# Substitutions in a minibinder against a Devosia DUF2188 protein

The target is a DUF2188 domain-containing protein from Devosia, and the sequence used here may represent a single domain of it.

Target sequence: MSQSHFIVCQRNDAWQHTNRGSVSAPFKTREEAVQSAIEDARNSGDADAEVIVQEPDTQTHTVWRSGGETEDTDQPRED

The site lies mainly on the target's strands, including H5, I7, C9, T18, I52, Q54 and T58 through T62, along with a loop carrying N19, R20, G21 and V23. The binder is an 82-residue minibinder that meets this surface with two helices.

Starting design: MSERELARRVAMIMESIIEAIYFIQKAGRPELREVLREFMRLQKQVLYAERNFSFAERLRAYRRMRRELRRLQRKLVAVANQ

The predicted pose of the binder on its target:
Amino acid sequence: MSQSHFIVCQRNDAWQHTNRGSVSAPFKTREEAVQSAIEDARNSGDADAEVIVQEPDTQTHTVWRSGGETEDTDQPRED
Amino acid sequence: MSERELARRVAMIMESIIEAIYFIQKAGRPELREVLREFMRLQKQVLYAERNFSFAERLRAYRRMRRELRRLQRKLVAVANQ
Repeated sequence: MSQSHFIVCQRNDAWQHTNRGSVSAPFKTREEAVQSAIEDARNSGDADAEVIVQEPDTQTHTVWRSGGETEDTDQPRED
Repeated sequence: MSERELARRVAMIMESIIEAIYFIQKAGRPELREVLREFMRLQKQVLYAERNFSFAERLRAYRRMRRELRRLQRKLVAVANQ
């Protein structure tokens, strides 16, 4: 069963988020794109919605999941 | 096909690729590493076409990329189930 994913990734010099073929306007920073994607995911009505970020090095991880709270996943401070 | 519709379809291809990469990275199984590299290579092709191809070239490339995506998705399922 496919889950509703809101995907944040970098394209050229900008960050965008996509869901079901809808592409956001470009954002200058990852943080702005993530905040926008979370808002769209909250408003989607999908109980299984997730926001996934693909970093420029292709590492891909969840940053938000429907159900109220950010995962208490231990993410060590970045170097 | 219009430019807007092509852009929508390509965005859906990218979403599927990134979903597959996410699934494979989350699974952490060594036997999926080759399939992971194939998805990453396909993603690079999609981005390259988007940046460097004319609209007419992107239309042609879309069919090939969609076919390759479906092949990789089936391969992913087959390998993951073994």

Nothing here is measured in a lab: structures and outcomes alike come from computed predictions of the interface. Each round makes substitutions in the binder and is compared with the baseline, the best design so far.

## Round 1: M40→D

What happens when methionine 40, on helix 2, becomes a short, acidic aspartate?

Result: The substitution is computed to be neutral and is not kept. Both side chains only graze the target's T58, so there is probably little contact to lose.

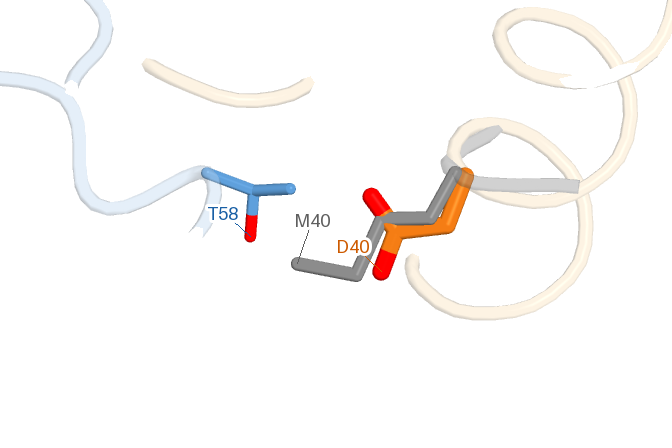
M40→D beside target T58, with the old side chain in gray, the new one in orange and the target's residues in blue. Each close-up shows one of several predicted models, with close polar atoms joined by dashes; the text follows the consensus of the predictions, so the two can differ.

## Round 2: Q43→G

How does the design fare with glycine in place of glutamine 43 on helix 2?

Result: This is computed to be strongly unfavorable, and Q43 stays. The glutamine hydrogen-bonds to the target's Q54, whereas the glycine variant cannot be placed on the target with confidence. Losing that bond is a plausible cause, and glycine may also loosen the helix.

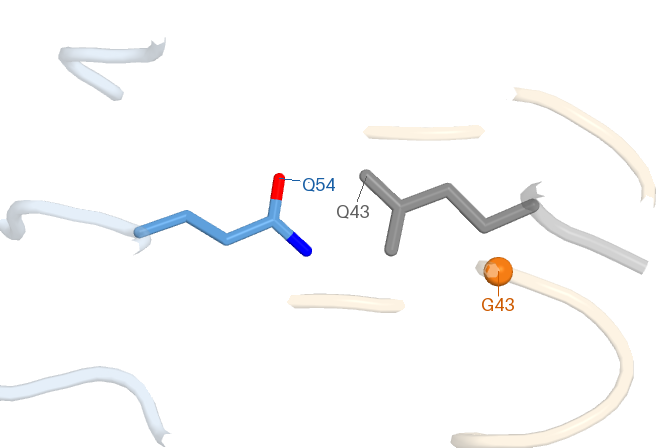
Q43→G beside target Q54.

## Round 3: E15→F

What does an aromatic ring do in place of glutamate 15 on helix 1?

Result: The computed effect is neutral, so E15 remains. Glutamate lies against the target's I7, T18, N19 and R20, hydrogen-bonding to T18 and the backbone of N19, R20 and G21. Phenylalanine gives up those bonds but keeps the packing and extends it to target H5, which may compensate. Binder Y22 also loses contact with target H61.

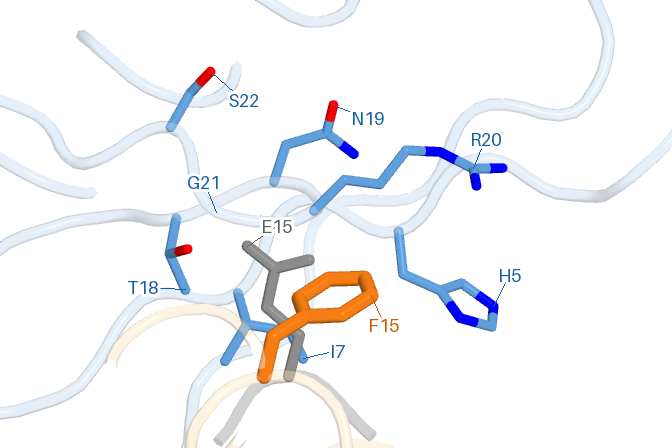
E15→F among target H5, I7 and T18 through S22.

## Round 4: A11→T

What follows when alanine 11, on helix 1, grows into threonine?

Result: The substitution is computed to be favorable, and T11 joins the baseline. Alanine touches only the target's G21, while threonine also reaches T18 and V23. The small branched side chain seems to fill spare room beside the loop, outweighing a lost hydrogen bond from binder Q25 to target T60.

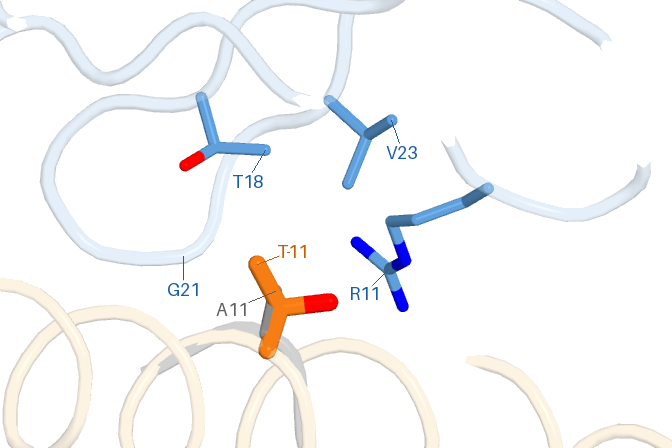
A11→T with target R11, T18, G21 and V23.

## Round 5: I18→V

Does it matter if isoleucine 18, on helix 1, is shortened to valine?

Result: The change is computed to be unfavorable, and I18 is retained. Isoleucine rests on the target's I7, C9 and Q54, but valine no longer reaches C9. With one carbon fewer, it probably covers this largely nonpolar patch less completely.

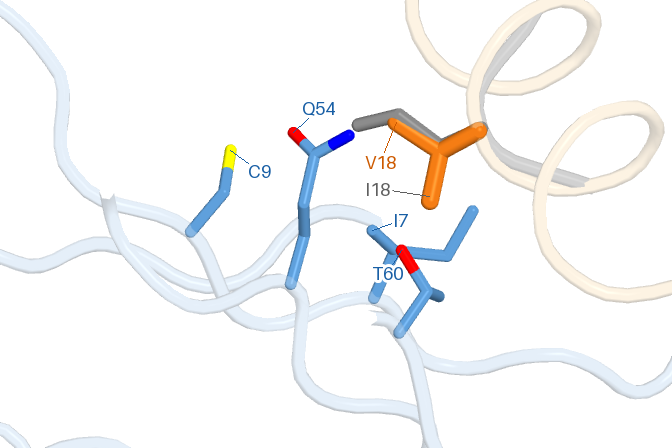
I18→V with target I7, C9, Q54 and T60.

## Round 6: E15→H and I18→M

How do histidine at 15 and methionine at 18 behave together on helix 1?

Result: The pair is computed to be strongly unfavorable, and neither is kept. Histidine hydrogen-bonds to target T18 and the H5 backbone but loses glutamate's bonds to the loop, while methionine touches the same residues as isoleucine. Elsewhere, binder M12 leaves target R20, and binder Q25 regains its bond to target T60. Reduced contact with the loop may contribute, though the two substitutions cannot be judged separately.

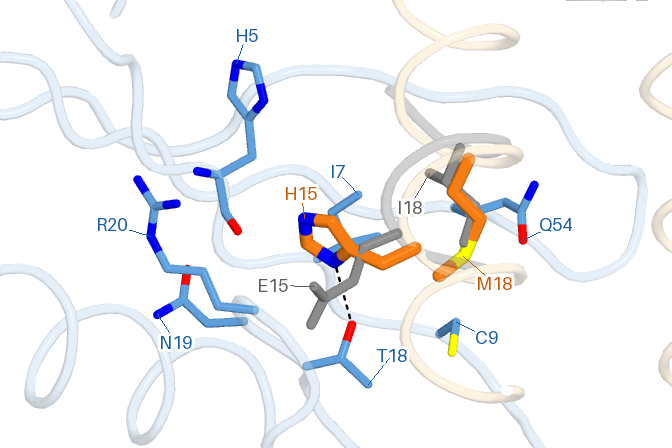
E15→H and I18→M with target H5, I7, C9, T18, N19, R20 and Q54.

## Round 7: T11→L

What if threonine 11 becomes a larger, nonpolar leucine?

Result: Leucine is computed to be strongly unfavorable, so T11 stays. Threonine fits against the target's T18, G21 and V23, but with leucine no reliable arrangement of the complex emerges. Since alanine and threonine are both accommodated, the space is probably too tight for leucine.

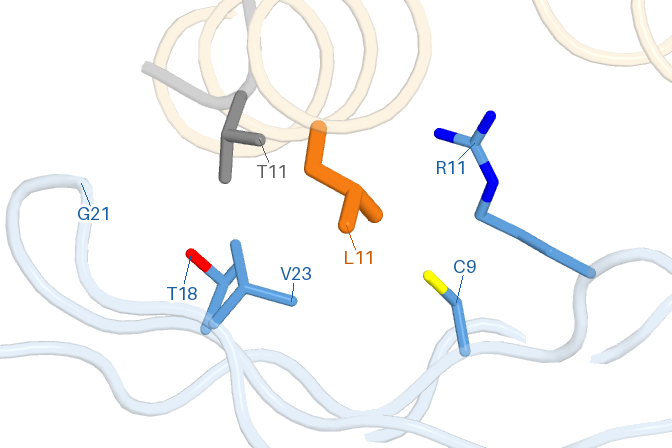
T11→L with target C9, R11, T18, G21 and V23.

## Round 8: E15→Q

What comes of exchanging glutamate 15 for its uncharged relative, glutamine?

Result: The exchange is computed to be unfavorable and is dropped. Glutamine keeps hydrogen bonds to target T18 and the R20 and G21 backbone, but loses the N19 backbone bond and the packing against R20. Binder Q25 regains its bond to target T60. An amide may suit the loop's backbone NH groups less well than a carboxylate does, without offering phenylalanine's extra packing.

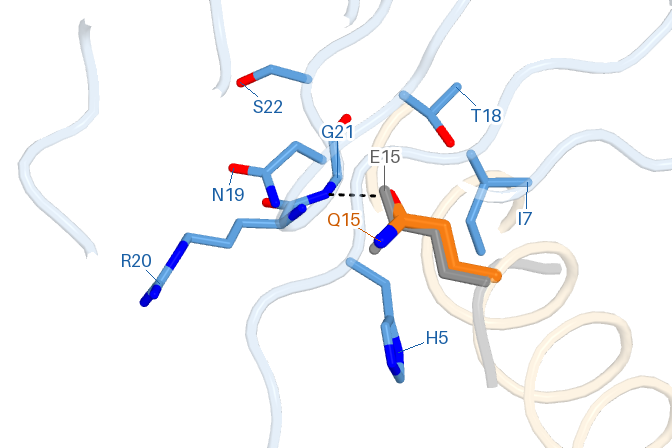
E15→Q among target H5, I7 and T18 through S22.

## Round 9: E19→F and Q25→L

How does helix 1 respond when polar positions 19 and 25 become phenylalanine and leucine?

Result: Together they are computed to be neutral, leaving the baseline unchanged. Glutamate 19 hydrogen-bonds to target H5 and touches H5 and I7, whereas phenylalanine leans on H5 and I52. Leucine trades glutamine's bond to the target's T60 backbone for contact with Q59 and T60. New packing may roughly balance the lost bonds.

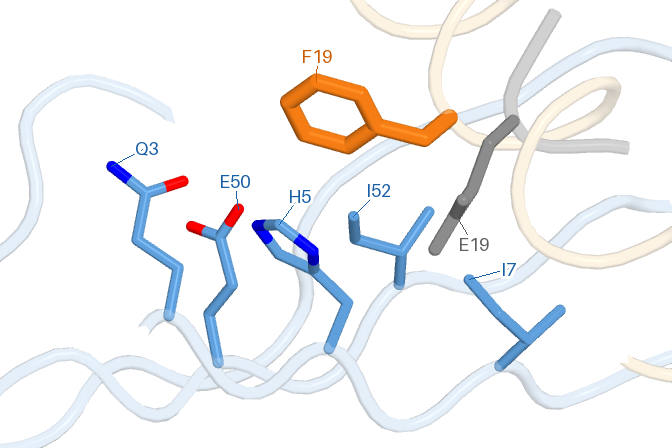
E19→F with target Q3, H5, I7, E50 and I52.

## Round 10: R8→E

What does reversing the charge at position 8 of helix 1 do?

Result: The reversal is computed to make little difference, and R8 remains. Arginine touches target G21 and hydrogen-bonds to S22 and the R20 backbone, while glutamate merely brushes G21. Binder T11 gains a hydrogen bond to target R11. Either that compensates, or the arginine's contacts may count for little.

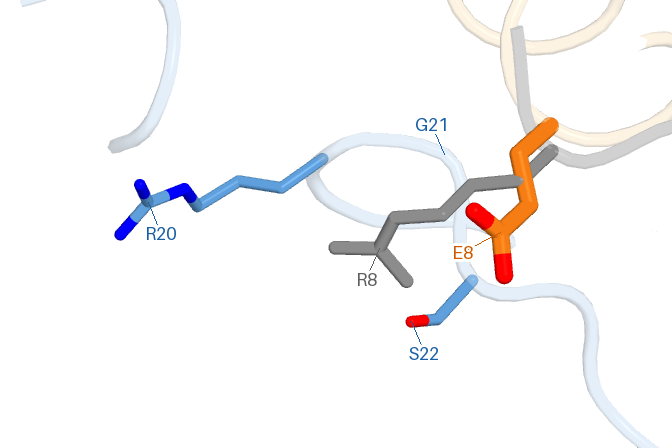
R8→E beside target R20, G21 and S22.

## Round 11: R51→S

What is the effect of trimming arginine 51, on helix 2, to serine?

Result: Serine is computed to be neutral and is not adopted. A salt bridge with the target's D13 gives way to a hydrogen bond with its neighbor N12, suggesting that this charge pair is dispensable.

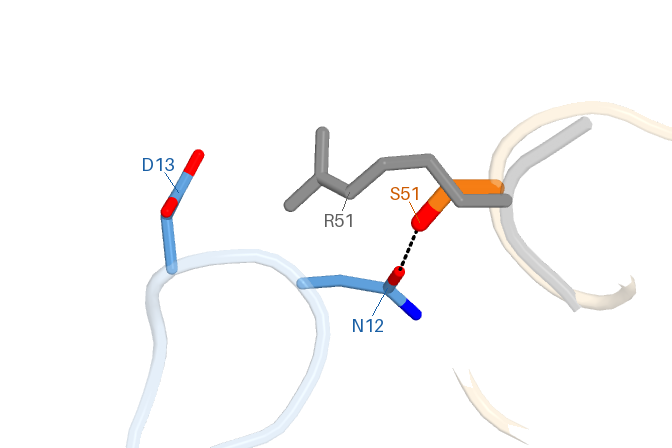
R51→S beside target N12 and D13.

## Round 12: Y22→H

How does histidine compare with tyrosine at position 22 of helix 1?

Result: Histidine is computed to be favorable and enters the baseline. Tyrosine lies against the target's I52, T60 and H61 and hydrogen-bonds to its E50 and T62. Histidine loses the E50 bond but keeps the rest, adding a bond to T60 and packing against T62. Binder Q25 also recovers its bond to target T60. The smaller polar ring appears to suit this threonine-rich strand.

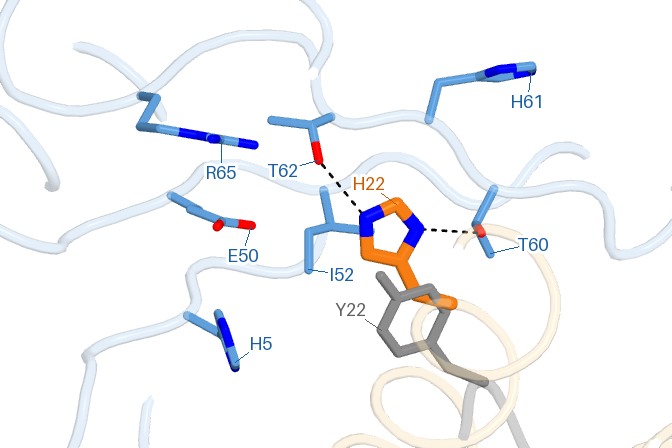
Y22→H with target H5, E50, I52, T60, H61, T62 and R65.

## Round 13: Q43→R

What happens with a long, positively charged arginine at position 43?

Result: It is computed to be strongly unfavorable, so Q43 stays. Arginine hydrogen-bonds to target Q54, as glutamine does, and adds packing against it. These contacts do not explain the outcome.

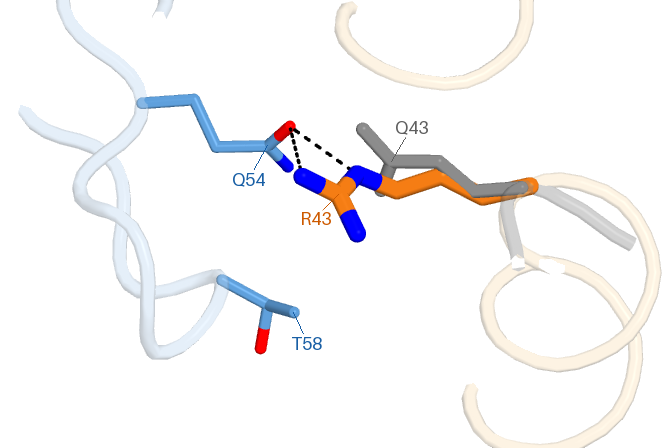
Q43→R beside target Q54 and T58.

## Round 14: E19→Y and Q25→E

What do tyrosine at 19 and glutamate at 25 do in combination?

Result: The combination is computed to be neutral and is set aside. Tyrosine hydrogen-bonds to target Q3 instead of H5, and touches H5 and I52. Glutamate 25 preserves glutamine's bonds to target T60 but loses contact with Q59. Binder E15 and I18 also lose packing against target R20 and C9, respectively, so gains and losses may cancel.

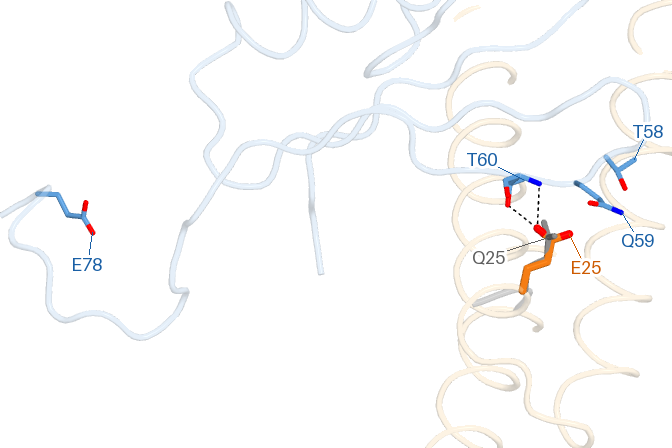
Q25→E with target T58, Q59, T60 and E78.

## Round 15: I18→E and E19→Y

What if tyrosine at 19 is paired with glutamate at 18?

Result: This pairing is computed to be strongly unfavorable, and the baseline stands. The original residues cover target H5, I7, C9 and Q54, but the variant's placement is too uncertain to assign contacts. Because Y19 is tolerated in round 14, the likelier cause is a charge at 18 facing the target's nonpolar I7 and C9, although that substitution is not tested alone.

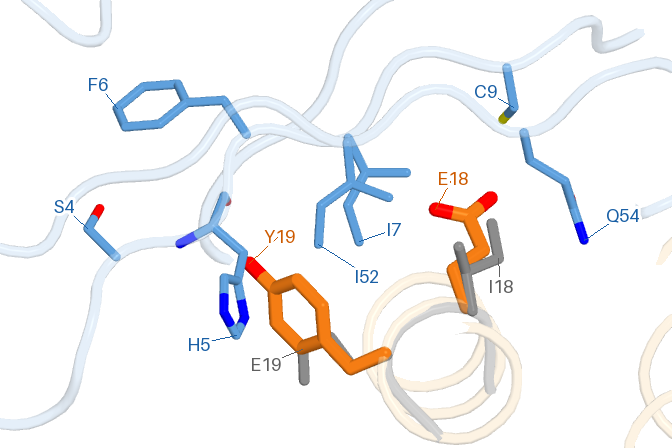
I18→E and E19→Y, laid onto the earlier design's pose, with target S4 through I7, C9, I52 and Q54.

## Round 16: M12→I and I21→V

How do two conservative changes on helix 1, isoleucine at 12 and valine at 21, play out?

Result: They are computed to have little joint effect, and neither is carried forward. Position 12 still rests on target R20 and G21, and position 21 still only skims Q54, T58 and T60. The unchanged contacts are consistent with the outcome.

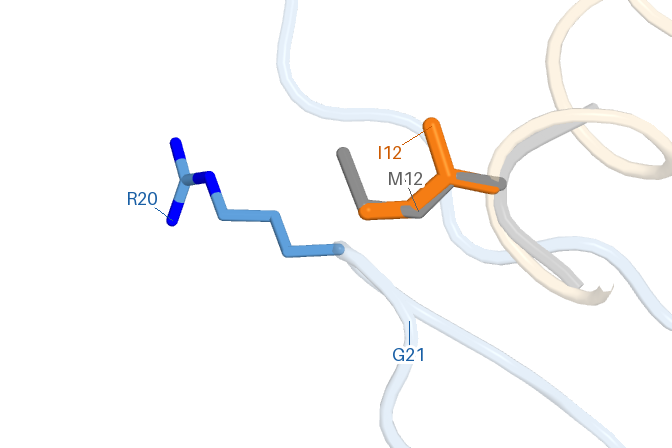
M12→I beside target R20 and G21.

## Round 17: E19→K

Does it matter if acidic glutamate 19 becomes basic lysine?

Result: The swap is computed to be neutral and is not kept. Lysine still touches the target's H5 but loses the hydrogen bond to it and the contact with I7. Neither those interactions nor the negative charge seems essential.

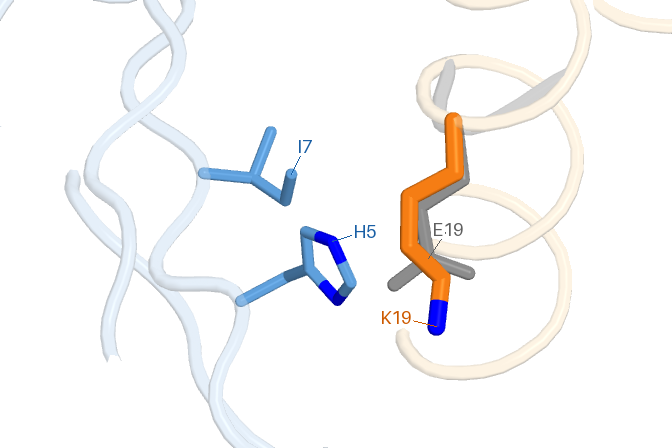
E19→K beside target H5 and I7.

## Round 18: H22→I

What follows when histidine 22 becomes a nonpolar isoleucine?

Result: Isoleucine is computed to be unfavorable, and H22 is retained. Packing against target I52, T60 and H61 survives, but the hydrogen bonds to T60 and T62 disappear, along with the packing against T62. Binder Q25 also loses a bond to target T60. Nonpolar contact alone seems a poorer match for these threonines.

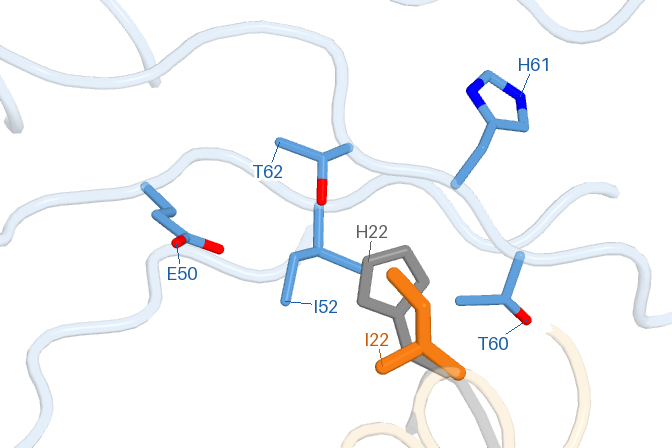
H22→I with target E50, I52, T60, H61 and T62.

## Round 19: E19→I and M40→L

How does the design fare with isoleucine at 19 on helix 1 and leucine at 40 on helix 2?

Result: The pair is computed to be favorable, and both join the baseline. Isoleucine keeps contact with target H5 while giving up glutamate's hydrogen bond and its contact with I7. Leucine settles against target T58, which methionine hardly reaches. That closer fit may help, but neither substitution is tested alone, so the credit belongs to the pair.

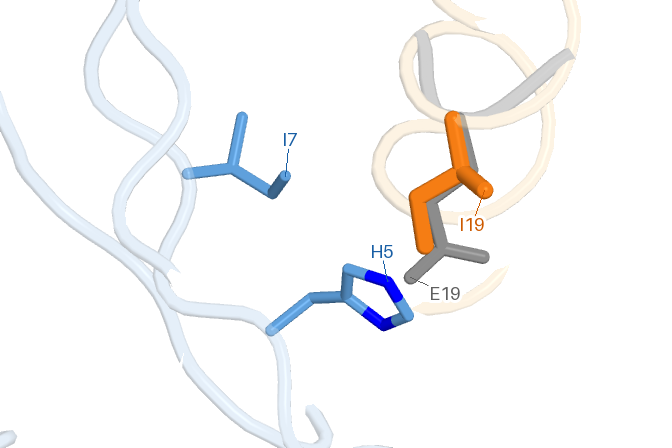
E19→I beside target H5 and I7.

## The final design and what this target wants

The best design in the series carries A11→T, E19→I, Y22→H and M40→L. Together these are computed to be strongly favorable relative to the start, and the interface is predicted with confidence.

Final design: MSERELARRVTMIMESIIIAIHFIQKAGRPELREVLREFLRLQKQVLYAERNFSFAERLRAYRRMRRELRRLQRKLVAVANQ

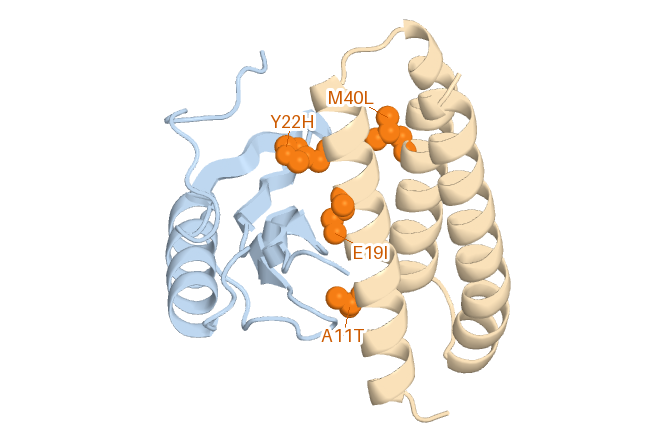
The whole final complex, with the target in pale blue, the binder in pale orange and the side chains that differ from the start as orange spheres.

The predictions favor an interface carried by binder positions 11, 15, 18 and 22 on helix 1 and 43 on helix 2. They prefer a compact threonine at 11, against target T18, G21 and V23, and an isoleucine at 18, covering target I7 and C9. Among polar contacts, they favor glutamate at 15 for the target's loop backbone (though phenylalanine does about as well), histidine at 22 for target T60 and T62, and glutamine at 43 for target Q54.

Isoleucine at 19 and leucine at 40 are favored as a pair, while binder positions 8, 12, 21, 25 and 51 tolerate the changes tried. The predictions argue against leucine at 11, glutamine at 15, valine or probably a charge at 18, histidine at 15 combined with methionine at 18, a nonpolar isoleucine at 22, and glycine or arginine at 43.